# Substitutions in a minibinder against a Bradyrhizobium AbiEii/AbiGii toxin family protein

The target, a nucleotidyl transferase AbiEii/AbiGii toxin family protein or one domain of it: MRFKSEQHFRMADRLSCQSINELNPKKRERLEAMARVFRRLAVNAYMATDADMKRREWSKFNVDTTLIGLIDPPSPWDSLEEWQAYAAELDEMPPSKLVRPLLERAEETIVRKKLGLL

The starting binder, 74 residues long: SDEKRREAFLAAARELLPDFPEDVLKYFADVFVPLVKQGSPGAEEFAFRFFKEILGPDMTEEEARRRFREYAAL

Co-folded model of the target and the binder:
């Protein structure tokens, strides 16, 4: 499953690179959507091999919010531990449509770092 | 069969994403077969959202469900 996670991230990266150069807005959206889905698949494949990684019930995050005071994310080259602390801070916030993409990005970054891809 | 299911998803992907590279479309089709075969409600719902977001963004939820079931049942 670690092997599958790396494959999914590589395909997502390829699609993201293609989307940056794509002039057709509908095709760009589809490239980005496919990349986004492969990043989620990569995390899911990794979680099958790591019992300690937190599993979240994403349906709880489909709630609108007026909360504004978001914390700043770490940089991509900040440590795994800093990204894990950031995710823990986001977990202290009420679940919402605003928090969900931040947590998903943090999950993806954490898994990339655990795989040695970032 | 898995081979027939894979070929059906690949044919749908070629029709709906005709300007995507063939190796990307093949990878896409190969991802669907295990997700549908797992048979868990979570894996099947994830595979459906994947299908709708990429292949049928303009479809209604009902149309997307109908088409997804047709491909998954092969």
């Amino acid at each position: 499953m670690r092997f599958k996670s790396e494959q999914h991230f590589r395909m997502a990266d390829r699609l993201s690179c293609q989307s940056i150069n794509e002039l057709n807005p509908k095709k760009r959206e589809r490239l980005e959507a496919m990349a986004r889905v492969f990043r989620r698949l990569a995390v899911n494949a990794y979680m099958a091999t790591d019992a300690d990684m937190k599993r979240r019930e994403w349906s709880k995050f489909n709630v609108d919010t007026t909360l504004i005071g978001l914390i700043d994310p770490p940089s991509p080259w900040d440590s795994l531990e800093e990204w894990q602390a950031y995710a823990a801070e986001l977990d202290e916030m009420p679940p919402s449509k605003l928090v969900r993409p931040l947590l998903e990005r943090a999950e993806e970054t954490i898994v990339r770092k655990k795989l040695g891809l970032l | 069969s898995d081979e027939k299911r894979r070929e059906a998803f690949l044919a749908a992907a070629r029709e709906l994403l005709p300007d995507f590279p063939e190796d990307v479309l093949k990878y896409f089709a190969d991802v669907f077969v295990p997700l549908v075969k797992q048979g868990s409600p979570g894996a099947e719902e994830f595979a459906f959202r994947f299908f709708k977001e990429i292949l049928g963004p303009d479809m209604t939820e009902e149309e997307a469900r109908r088409r997804f079931r047709e491909y998954a049942a092969l």

The site is largely helical. The target offers a nonpolar surface made of Met11, Leu31, Met34, Val37, Phe38 and Leu41, with polar residues such as His8, Arg14, Lys27 and Arg30 nearby. The binder meets it mainly through its second and third helices and the loop after its first.

All structures and binding effects here are computed predictions, not experimental findings. Each trial alters the template, meaning the best design so far, and is compared with it. Substitutions are always in the binder, and target residues are labelled as such.

## Trial 1: Aspartate in place of Glu53, glutamate in place of Asp58

Q: Glu53, in the third helix, rests against target Ala33, while loop residue Asp58 grazes target Lys26. Would these substitutions help or hurt the interaction?

A: Hurt, the prediction says, so the starting design remains the template. Asp53 only brushes target Arg30, Ala33, Met34 and Val37, and Glu58 only brushes target Lys26 and Arg30. The shorter side chain at 53 may give up packing that the longer one at 58 does not recover.

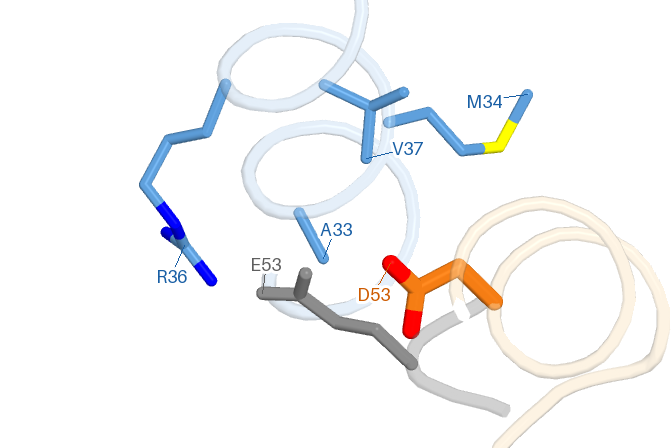
Aspartate in place of Glu53 near target Ala33, Met34 and Val37, with the old side chain gray, the new one orange and target residues blue. Each close-up shows one of several predicted models, with close polar atoms joined by dashes; the text counts only contacts that most of the models share.

## Trial 2: Aspartate in place of Phe20

Q: Loop residue Phe20 lies against target Leu31 and Met34. Does aspartate render the binder less effective?

A: Yes, far less effective by prediction, and the template stands. No reliable bound arrangement emerges. A small charged group is probably a poor replacement for a ring covering nonpolar side chains.

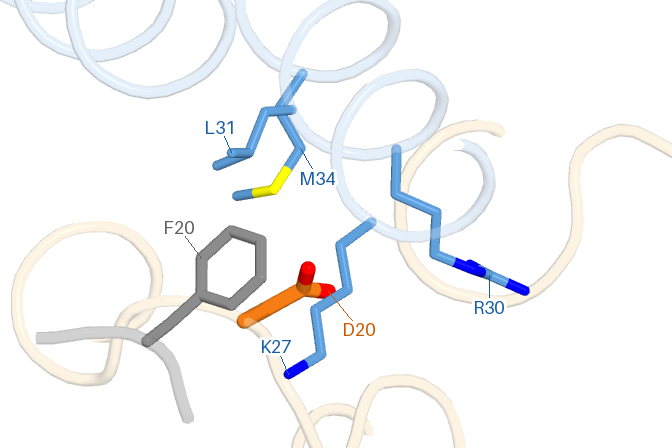
Aspartate in place of Phe20, with target Lys27, Arg30, Leu31 and Met34.

## Trial 3: Glutamine in place of Leu17, histidine in place of Phe50

Q: Loop residue Leu17 contacts target Arg30 and Met34. Phe50, in the third helix, covers target Val37, Phe38 and Leu41. Characterise the effect on binding.

A: Very unfavourable: predicted binding suffers, and neither substitution is kept. The binder's placement becomes uncertain. Both changes add polarity at largely nonpolar contacts, so either could be responsible.

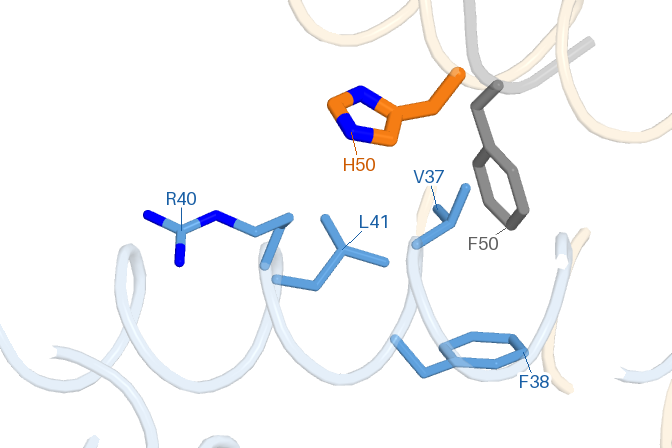
Histidine in place of Phe50, with target Val37, Phe38 and Leu41.

## Trial 4: Tyrosine in place of Asp23, serine in place of Tyr27

Q: In the second helix, Asp23 forms a salt bridge with target Arg14. Tyr27 hydrogen-bonds to target His8 and the backbone of target Gln7 and His8, and leans on target Met11 and Phe38. Would this pair help or hurt?

A: Hurt, and badly, in the prediction. The template is unchanged, and the variant has no dependable docking position. Losing both a charge pair and a large ring plausibly removes too much support.

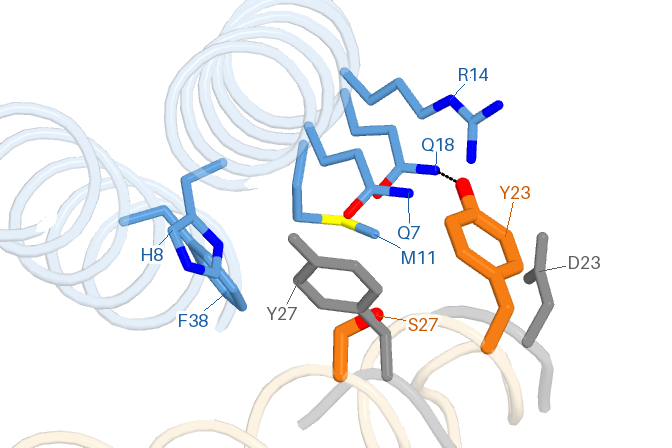
Tyrosine in place of Asp23 and serine in place of Tyr27, with target Gln7, His8, Met11, Arg14 and Phe38.

## Trial 5: Phenylalanine in place of Tyr27, glycine in place of Asp58

Q: Tyr27 combines hydrogen bonds around target His8 with nonpolar contacts, whereas Asp58 just reaches target Lys26. Do these substitutions render the binder less effective?

A: Yes, predicted binding is much poorer, and both are dropped. The complex cannot be modelled with confidence. Phenylalanine keeps the ring but lacks the hydroxyl, a likely cause, though glycine may also loosen its loop.

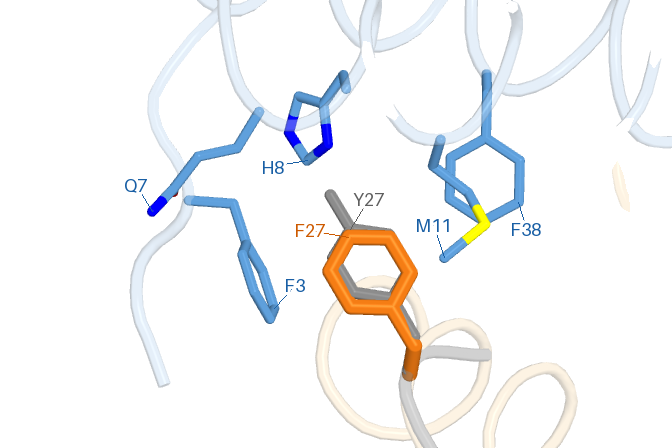
Phenylalanine in place of Tyr27, with target Gln7, His8, Met11 and Phe38.

## Trial 6: Lysine in place of Tyr27, valine in place of Ile54

Q: Tyr27 sits against target Met11 and Phe38, and Ile54, in the third helix, against target Met34. Characterise the effect on binding.

A: Strongly unfavourable, as computed, so the template holds. No convincing bound position is found. Lysine would bring a flexible, charged chain to a nonpolar patch, and valine may reach target Met34 less well.

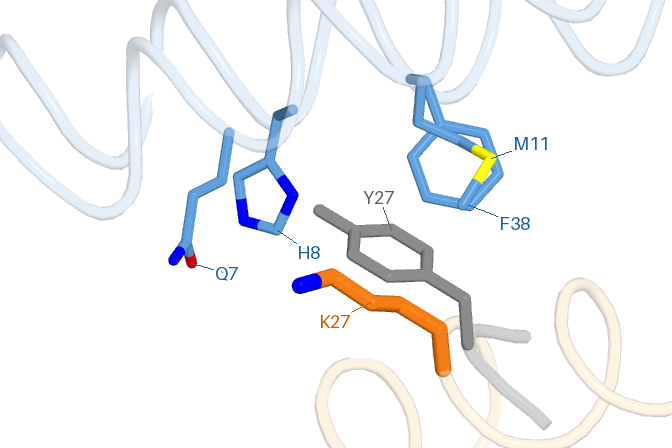
Lysine in place of Tyr27, with target Gln7, His8, Met11 and Phe38.

## Trial 7: Glutamate in place of both Phe20 and Asp23

Q: Phe20 covers target Leu31 and Met34, and Asp23 pairs with target Arg14. Would two glutamates help or hurt?

A: They are predicted to hurt greatly and are discarded. How the binder would sit is unresolved. Position 23 keeps its charge, so suspicion falls on position 20, where an acid alone does similar damage in trial 2.

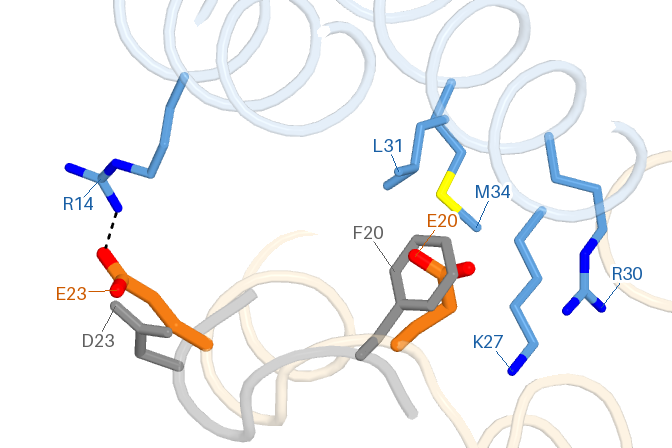
Glutamate in place of Phe20 and Asp23, with target Arg14, Leu31 and Met34.

## Trial 8: Phenylalanine in place of Tyr27, lysine in place of Leu55

Q: Tyr27 hydrogen-bonds around target His8, while Leu55, in the third helix, has only a glancing contact with target Arg30. Does this pair render the binder less effective?

A: Yes, far less in the model, and the template stays. Again no trustworthy complex appears. The shared result with trial 5 points to the missing hydroxyl, although phenylalanine is not tested alone.

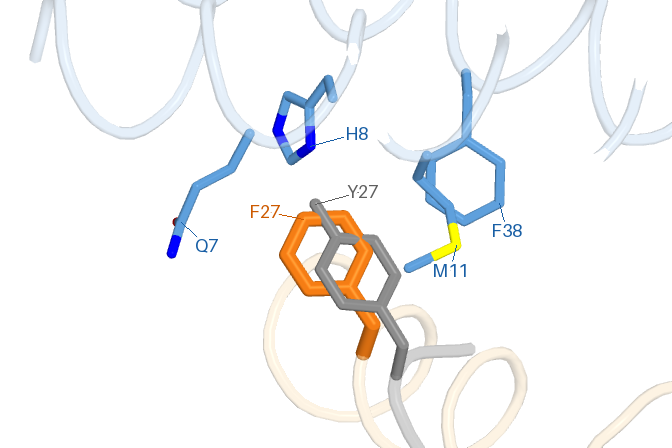
Phenylalanine in place of Tyr27, beside target Gln7, His8, Met11 and Phe38.

## Trial 9: Leucine in place of Tyr27, methionine in place of Val31

Q: Tyr27 and Val31, a helical turn apart, both touch target Phe38. Characterise the effect on binding.

A: Very unfavourable: expected binding falls sharply, and neither is adopted. The binding geometry is left in doubt. Leucine cannot supply tyrosine's side-chain hydrogen bonds, and the longer methionine may crowd the interface.

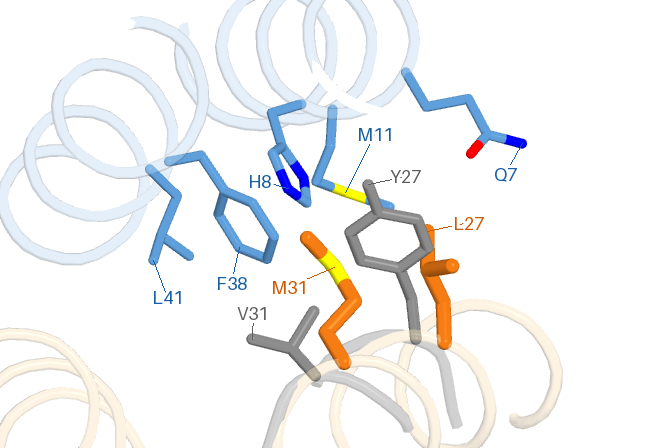
Leucine in place of Tyr27 and methionine in place of Val31, with target His8, Met11, Phe38 and Leu41.

## Trial 10: Tyrosine in place of Phe20, aspartate in place of Pro21

Q: Phe20 lies against target Leu31 and Met34, and its loop neighbour Pro21 skims target Arg14. Would these substitutions help or hurt?

A: Help, according to the prediction, and this becomes the template. Tyr20 keeps both contacts, and Asp21 forms a salt bridge with target Arg14. Val24, Tyr27 and Phe28 gain contacts with target Arg14, Gln7 and Leu15 respectively, while Leu17 leaves target Arg30. Adding a charge pair while retaining the ring may explain the gain, but neither change is isolated.

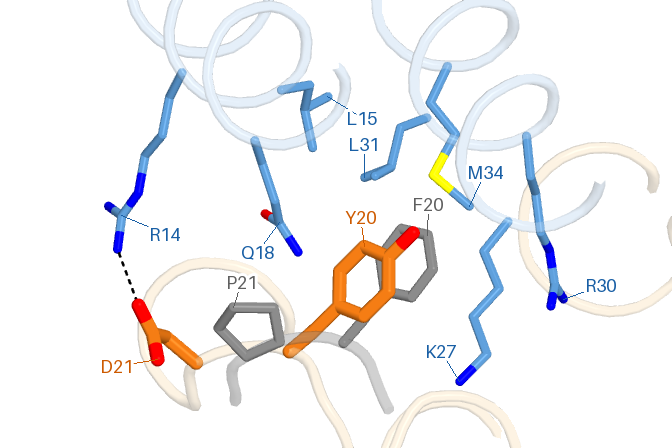
Tyrosine in place of Phe20 and aspartate in place of Pro21, with target Arg14, Leu15, Leu31 and Met34.

## Trial 11: Threonine in place of Asp23, tyrosine in place of Phe28

Q: Asp23 pairs with target Arg14. Phe28, in the second helix, nestles among target Met11, Leu15, Met34 and Phe38. Do these substitutions render the binder less effective?

A: Yes, much less effective as modelled, so the trial 10 template remains. No clear docking position survives. Threonine cannot form the salt bridge, and a hydroxyl at 28 may be unwelcome in such nonpolar surroundings.

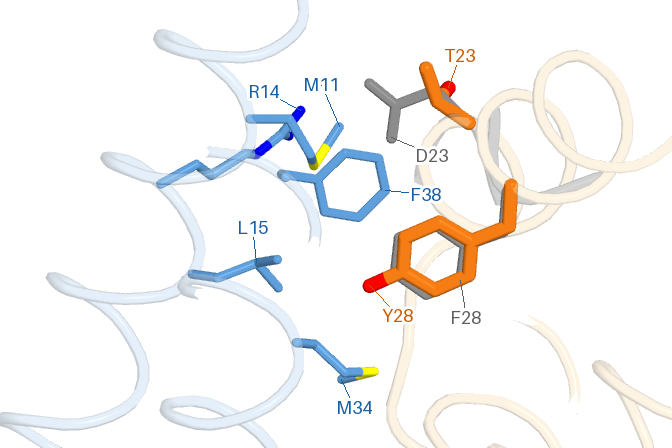
Threonine in place of Asp23 and tyrosine in place of Phe28, with target Met11, Arg14, Leu15, Met34 and Phe38.

## Trial 12: Glutamate in place of Tyr20, serine in place of Asp21

Q: Tyr20 contacts target Leu31 and Met34, and Asp21 pairs with target Arg14. Characterise the effect on binding.

A: Highly unfavourable by prediction, and both are rejected. Glu20 hydrogen-bonds to target Gln18 and Ser21 to target Arg14, while Asp23 loses its salt bridge too. The new hydrogen bonds apparently cannot repay the lost ring and charge pairs.

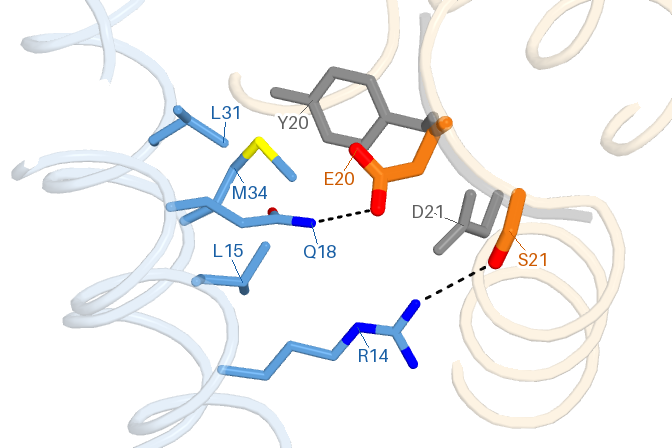
Glutamate in place of Tyr20 and serine in place of Asp21, with target Arg14, Gln18, Leu31 and Met34.

## Trial 13: Glutamate in place of Asp21, tryptophan in place of Val24

Q: Asp21 pairs with target Arg14, and Val24, in the second helix, touches target Met11 and Arg14. Would the larger residues help or hurt?

A: Hurt, by a wide predicted margin, leaving the template as it is. Glu21 keeps the salt bridge, but Trp24 touches only target Arg14. Leu17 loses target Met34, Asp23 its salt bridge, and Tyr27 its packing with target His8. The bulky tryptophan may push the helix out of position.

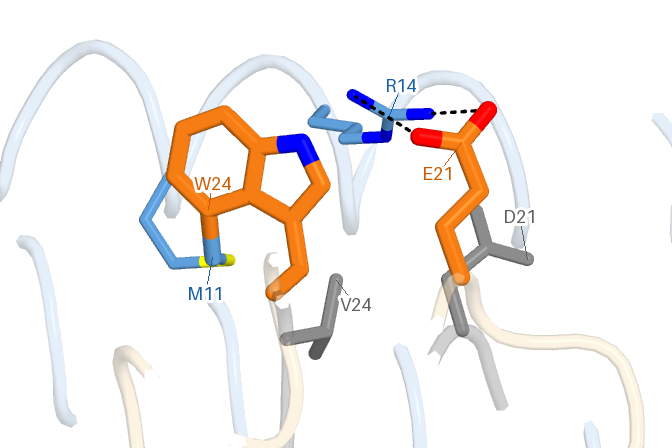
Glutamate in place of Asp21 and tryptophan in place of Val24, with target Met11 and Arg14.

## Trial 14: Glutamate in place of Asp19, histidine in place of Tyr27

Q: Loop residue Asp19 forms a salt bridge with target Lys27. Tyr27 contacts target Gln7, His8, Met11 and Phe38, hydrogen-bonding to target His8. Does this pair render the binder less effective?

A: Yes, far less effective in the calculation, and it is not carried forward. Glu19 scarcely reaches target Lys27. His27 touches target Phe3, Met11 and Phe38 but makes none of the hydrogen bonds, perhaps because it is too short. Asp30 gains target Phe3, and Leu17 loses target Met34.

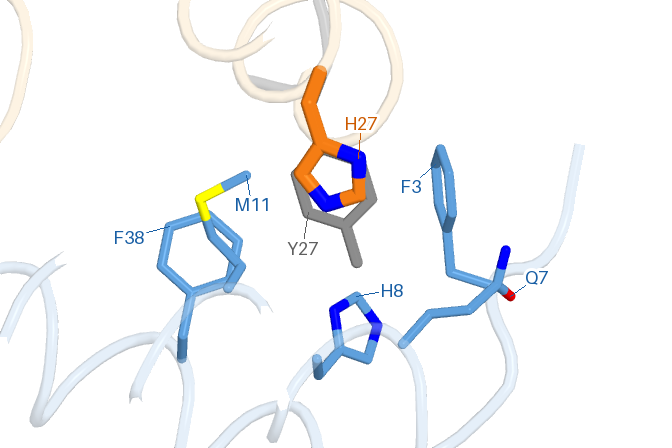
Histidine in place of Tyr27, with target Phe3, Gln7, His8, Met11 and Phe38.

## Trial 15: Histidine in place of Pro34

Q: Pro34, in the second helix, has no lasting contact with the target. Characterise the effect of histidine on binding.

A: Favourable: predicted binding improves, and His34 joins the template. It hydrogen-bonds to the backbone of target Met1 and rests against target Phe3. Tyr27 and Val31 also gain target Phe3, and Val31 gains target His8. This lone substitution earns the credit, probably because a polar ring can engage both backbone and aromatic side chain at the target's N-terminus.

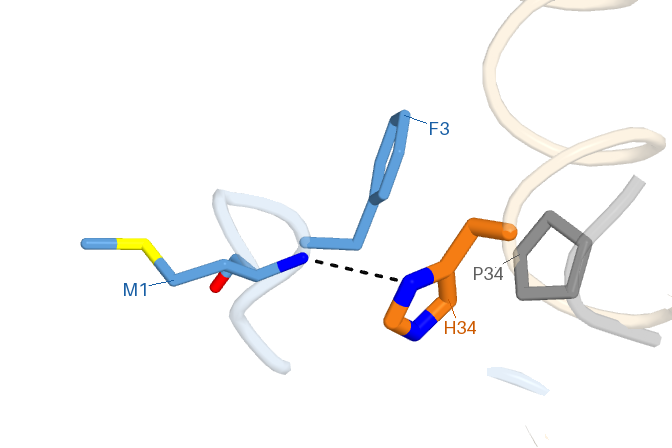
Histidine in place of Pro34, with target Met1 and Phe3.

## Trial 16: Isoleucine in place of Val31, leucine in place of Ile54

Q: Val31 touches target Phe3 and His8. Ile54 contacts target Met34 and makes a backbone hydrogen bond with target Arg30. Would these substitutions help or hurt?

A: Hurt, and heavily, in the model, so the trial 15 template stands. Ile31 trades target Phe3 for target Phe38, while Leu54 keeps the old contacts. Leu17 and Tyr20 lose target Met34, and Phe28 loses target Leu15. Small shape changes may shift the whole fit, though the contacts do not fully explain so large a loss.

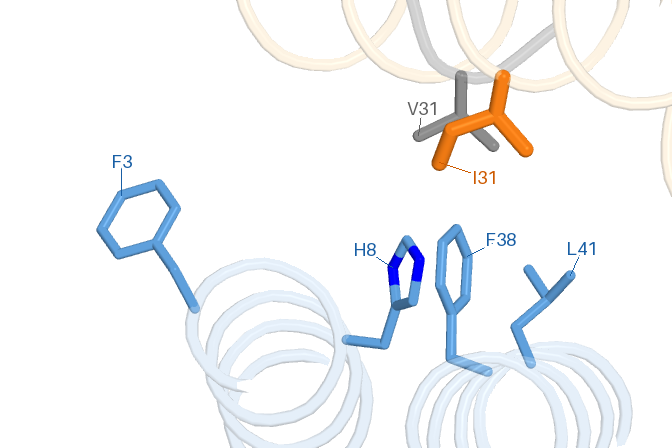
Isoleucine in place of Val31, with target Phe3, His8, Phe38 and Leu41.

## Trial 17: Threonine in place of Val24, leucine in place of Phe46

Q: Val24 touches target Met11 and Arg14. Phe46, in the third helix, lies against target Leu41 and Asn44. Does this pair render the binder less effective?

A: No, it is predicted to be more effective and becomes the template. Thr24 keeps target Met11 and hydrogen-bonds to target Arg14. Leu46 keeps both contacts and adds target Arg40, and Val31 gains target Leu41. Meanwhile Leu17 loses target Met34, Asp19 its salt bridge, and Tyr20 target Leu31. Threonine's hydroxyl on a valine-sized frame, leucine's fit, or both may account for the gain.

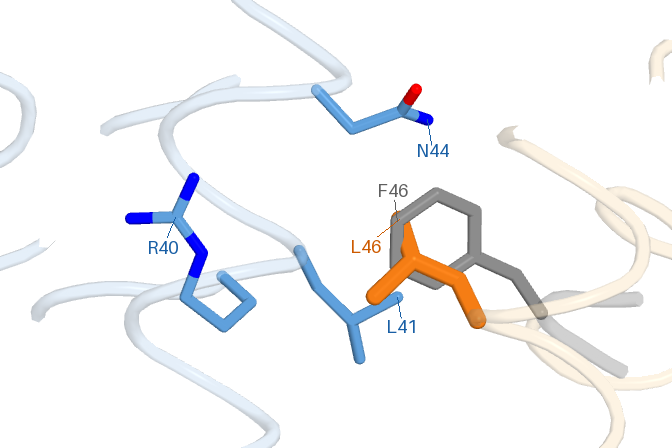
Leucine in place of Phe46, with target Arg40, Leu41 and Asn44.

## Trial 18: Tyrosine in place of Phe28, isoleucine in place of Phe50

Q: Phe28 contacts target Met11, Met34 and Phe38, and Phe50 spans target Val37, Phe38 and Leu41. Characterise the effect on binding.

A: Very unfavourable: computed binding suffers, and neither is kept. Tyr28 loses target Met34, and Ile50 reaches only target Val37. Val31 loses target Leu41, Leu46 loses target Asn44, and Glu53 moves from target Val37 to Met34. Asp21 pairs with target Arg14 and Arg49 meets target Val37, but these gains apparently cannot offset thinner packing at the centre.

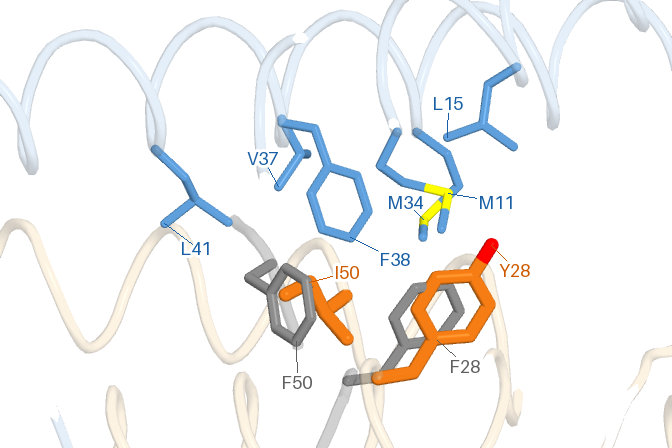
Tyrosine in place of Phe28 and isoleucine in place of Phe50, with target Met11, Met34, Val37, Phe38 and Leu41.

## The final template

The best design is that of trial 17: SDEKRREAFLAAARELLPDYDEDTLKYFADVFVHLVKQGSPGAEELAFRFFKEILGPDMTEEEARRRFREYAAL

It carries Tyr20, Asp21, Thr24, His34 and Leu46. Its interface is modelled with confidence, and it is predicted to bind far better than the starting binder.

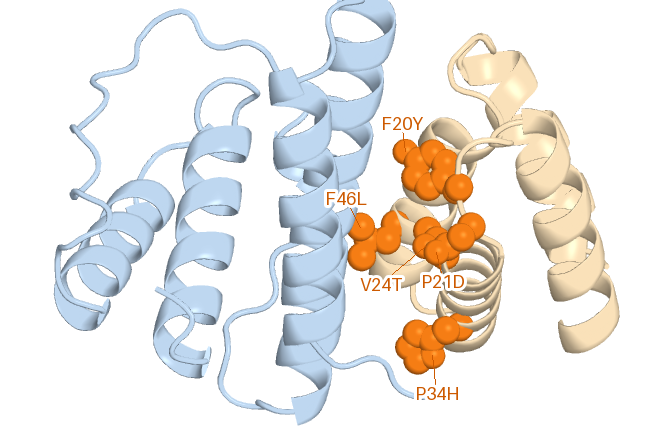
The whole final complex, with the target pale blue, the binder pale orange and side chains that differ from the start as orange spheres.

## What this target wants

The predictions favour a nonpolar centre, with Phe28 and Phe50 covering target Met11, Met34, Val37, Phe38 and Leu41, supported by Val31, Leu35, Leu46 and Ile54. They favour tyrosine at 27, which both packs and hydrogen-bonds to target His8. Every variant replacing it fares far worse, though each carries a second substitution. Position 20 suits an aromatic ring, which ends up against target Leu15.

At the edges, the models favour histidine at 34 for target Met1 and Phe3, and a compact residue such as threonine at 24 for target Met11 and Arg14. Acids at 21 and 23 can pair with target Arg14, but neither salt bridge appears in the final model, where Asp58 pairs with target Lys26.

The predictions argue most directly against an acid at 20. On the evidence of paired substitutions, they also discourage tyrosine at 28, smaller or polar residues at 50, a shorter acid at 53, and extra bulk at 24 or 31.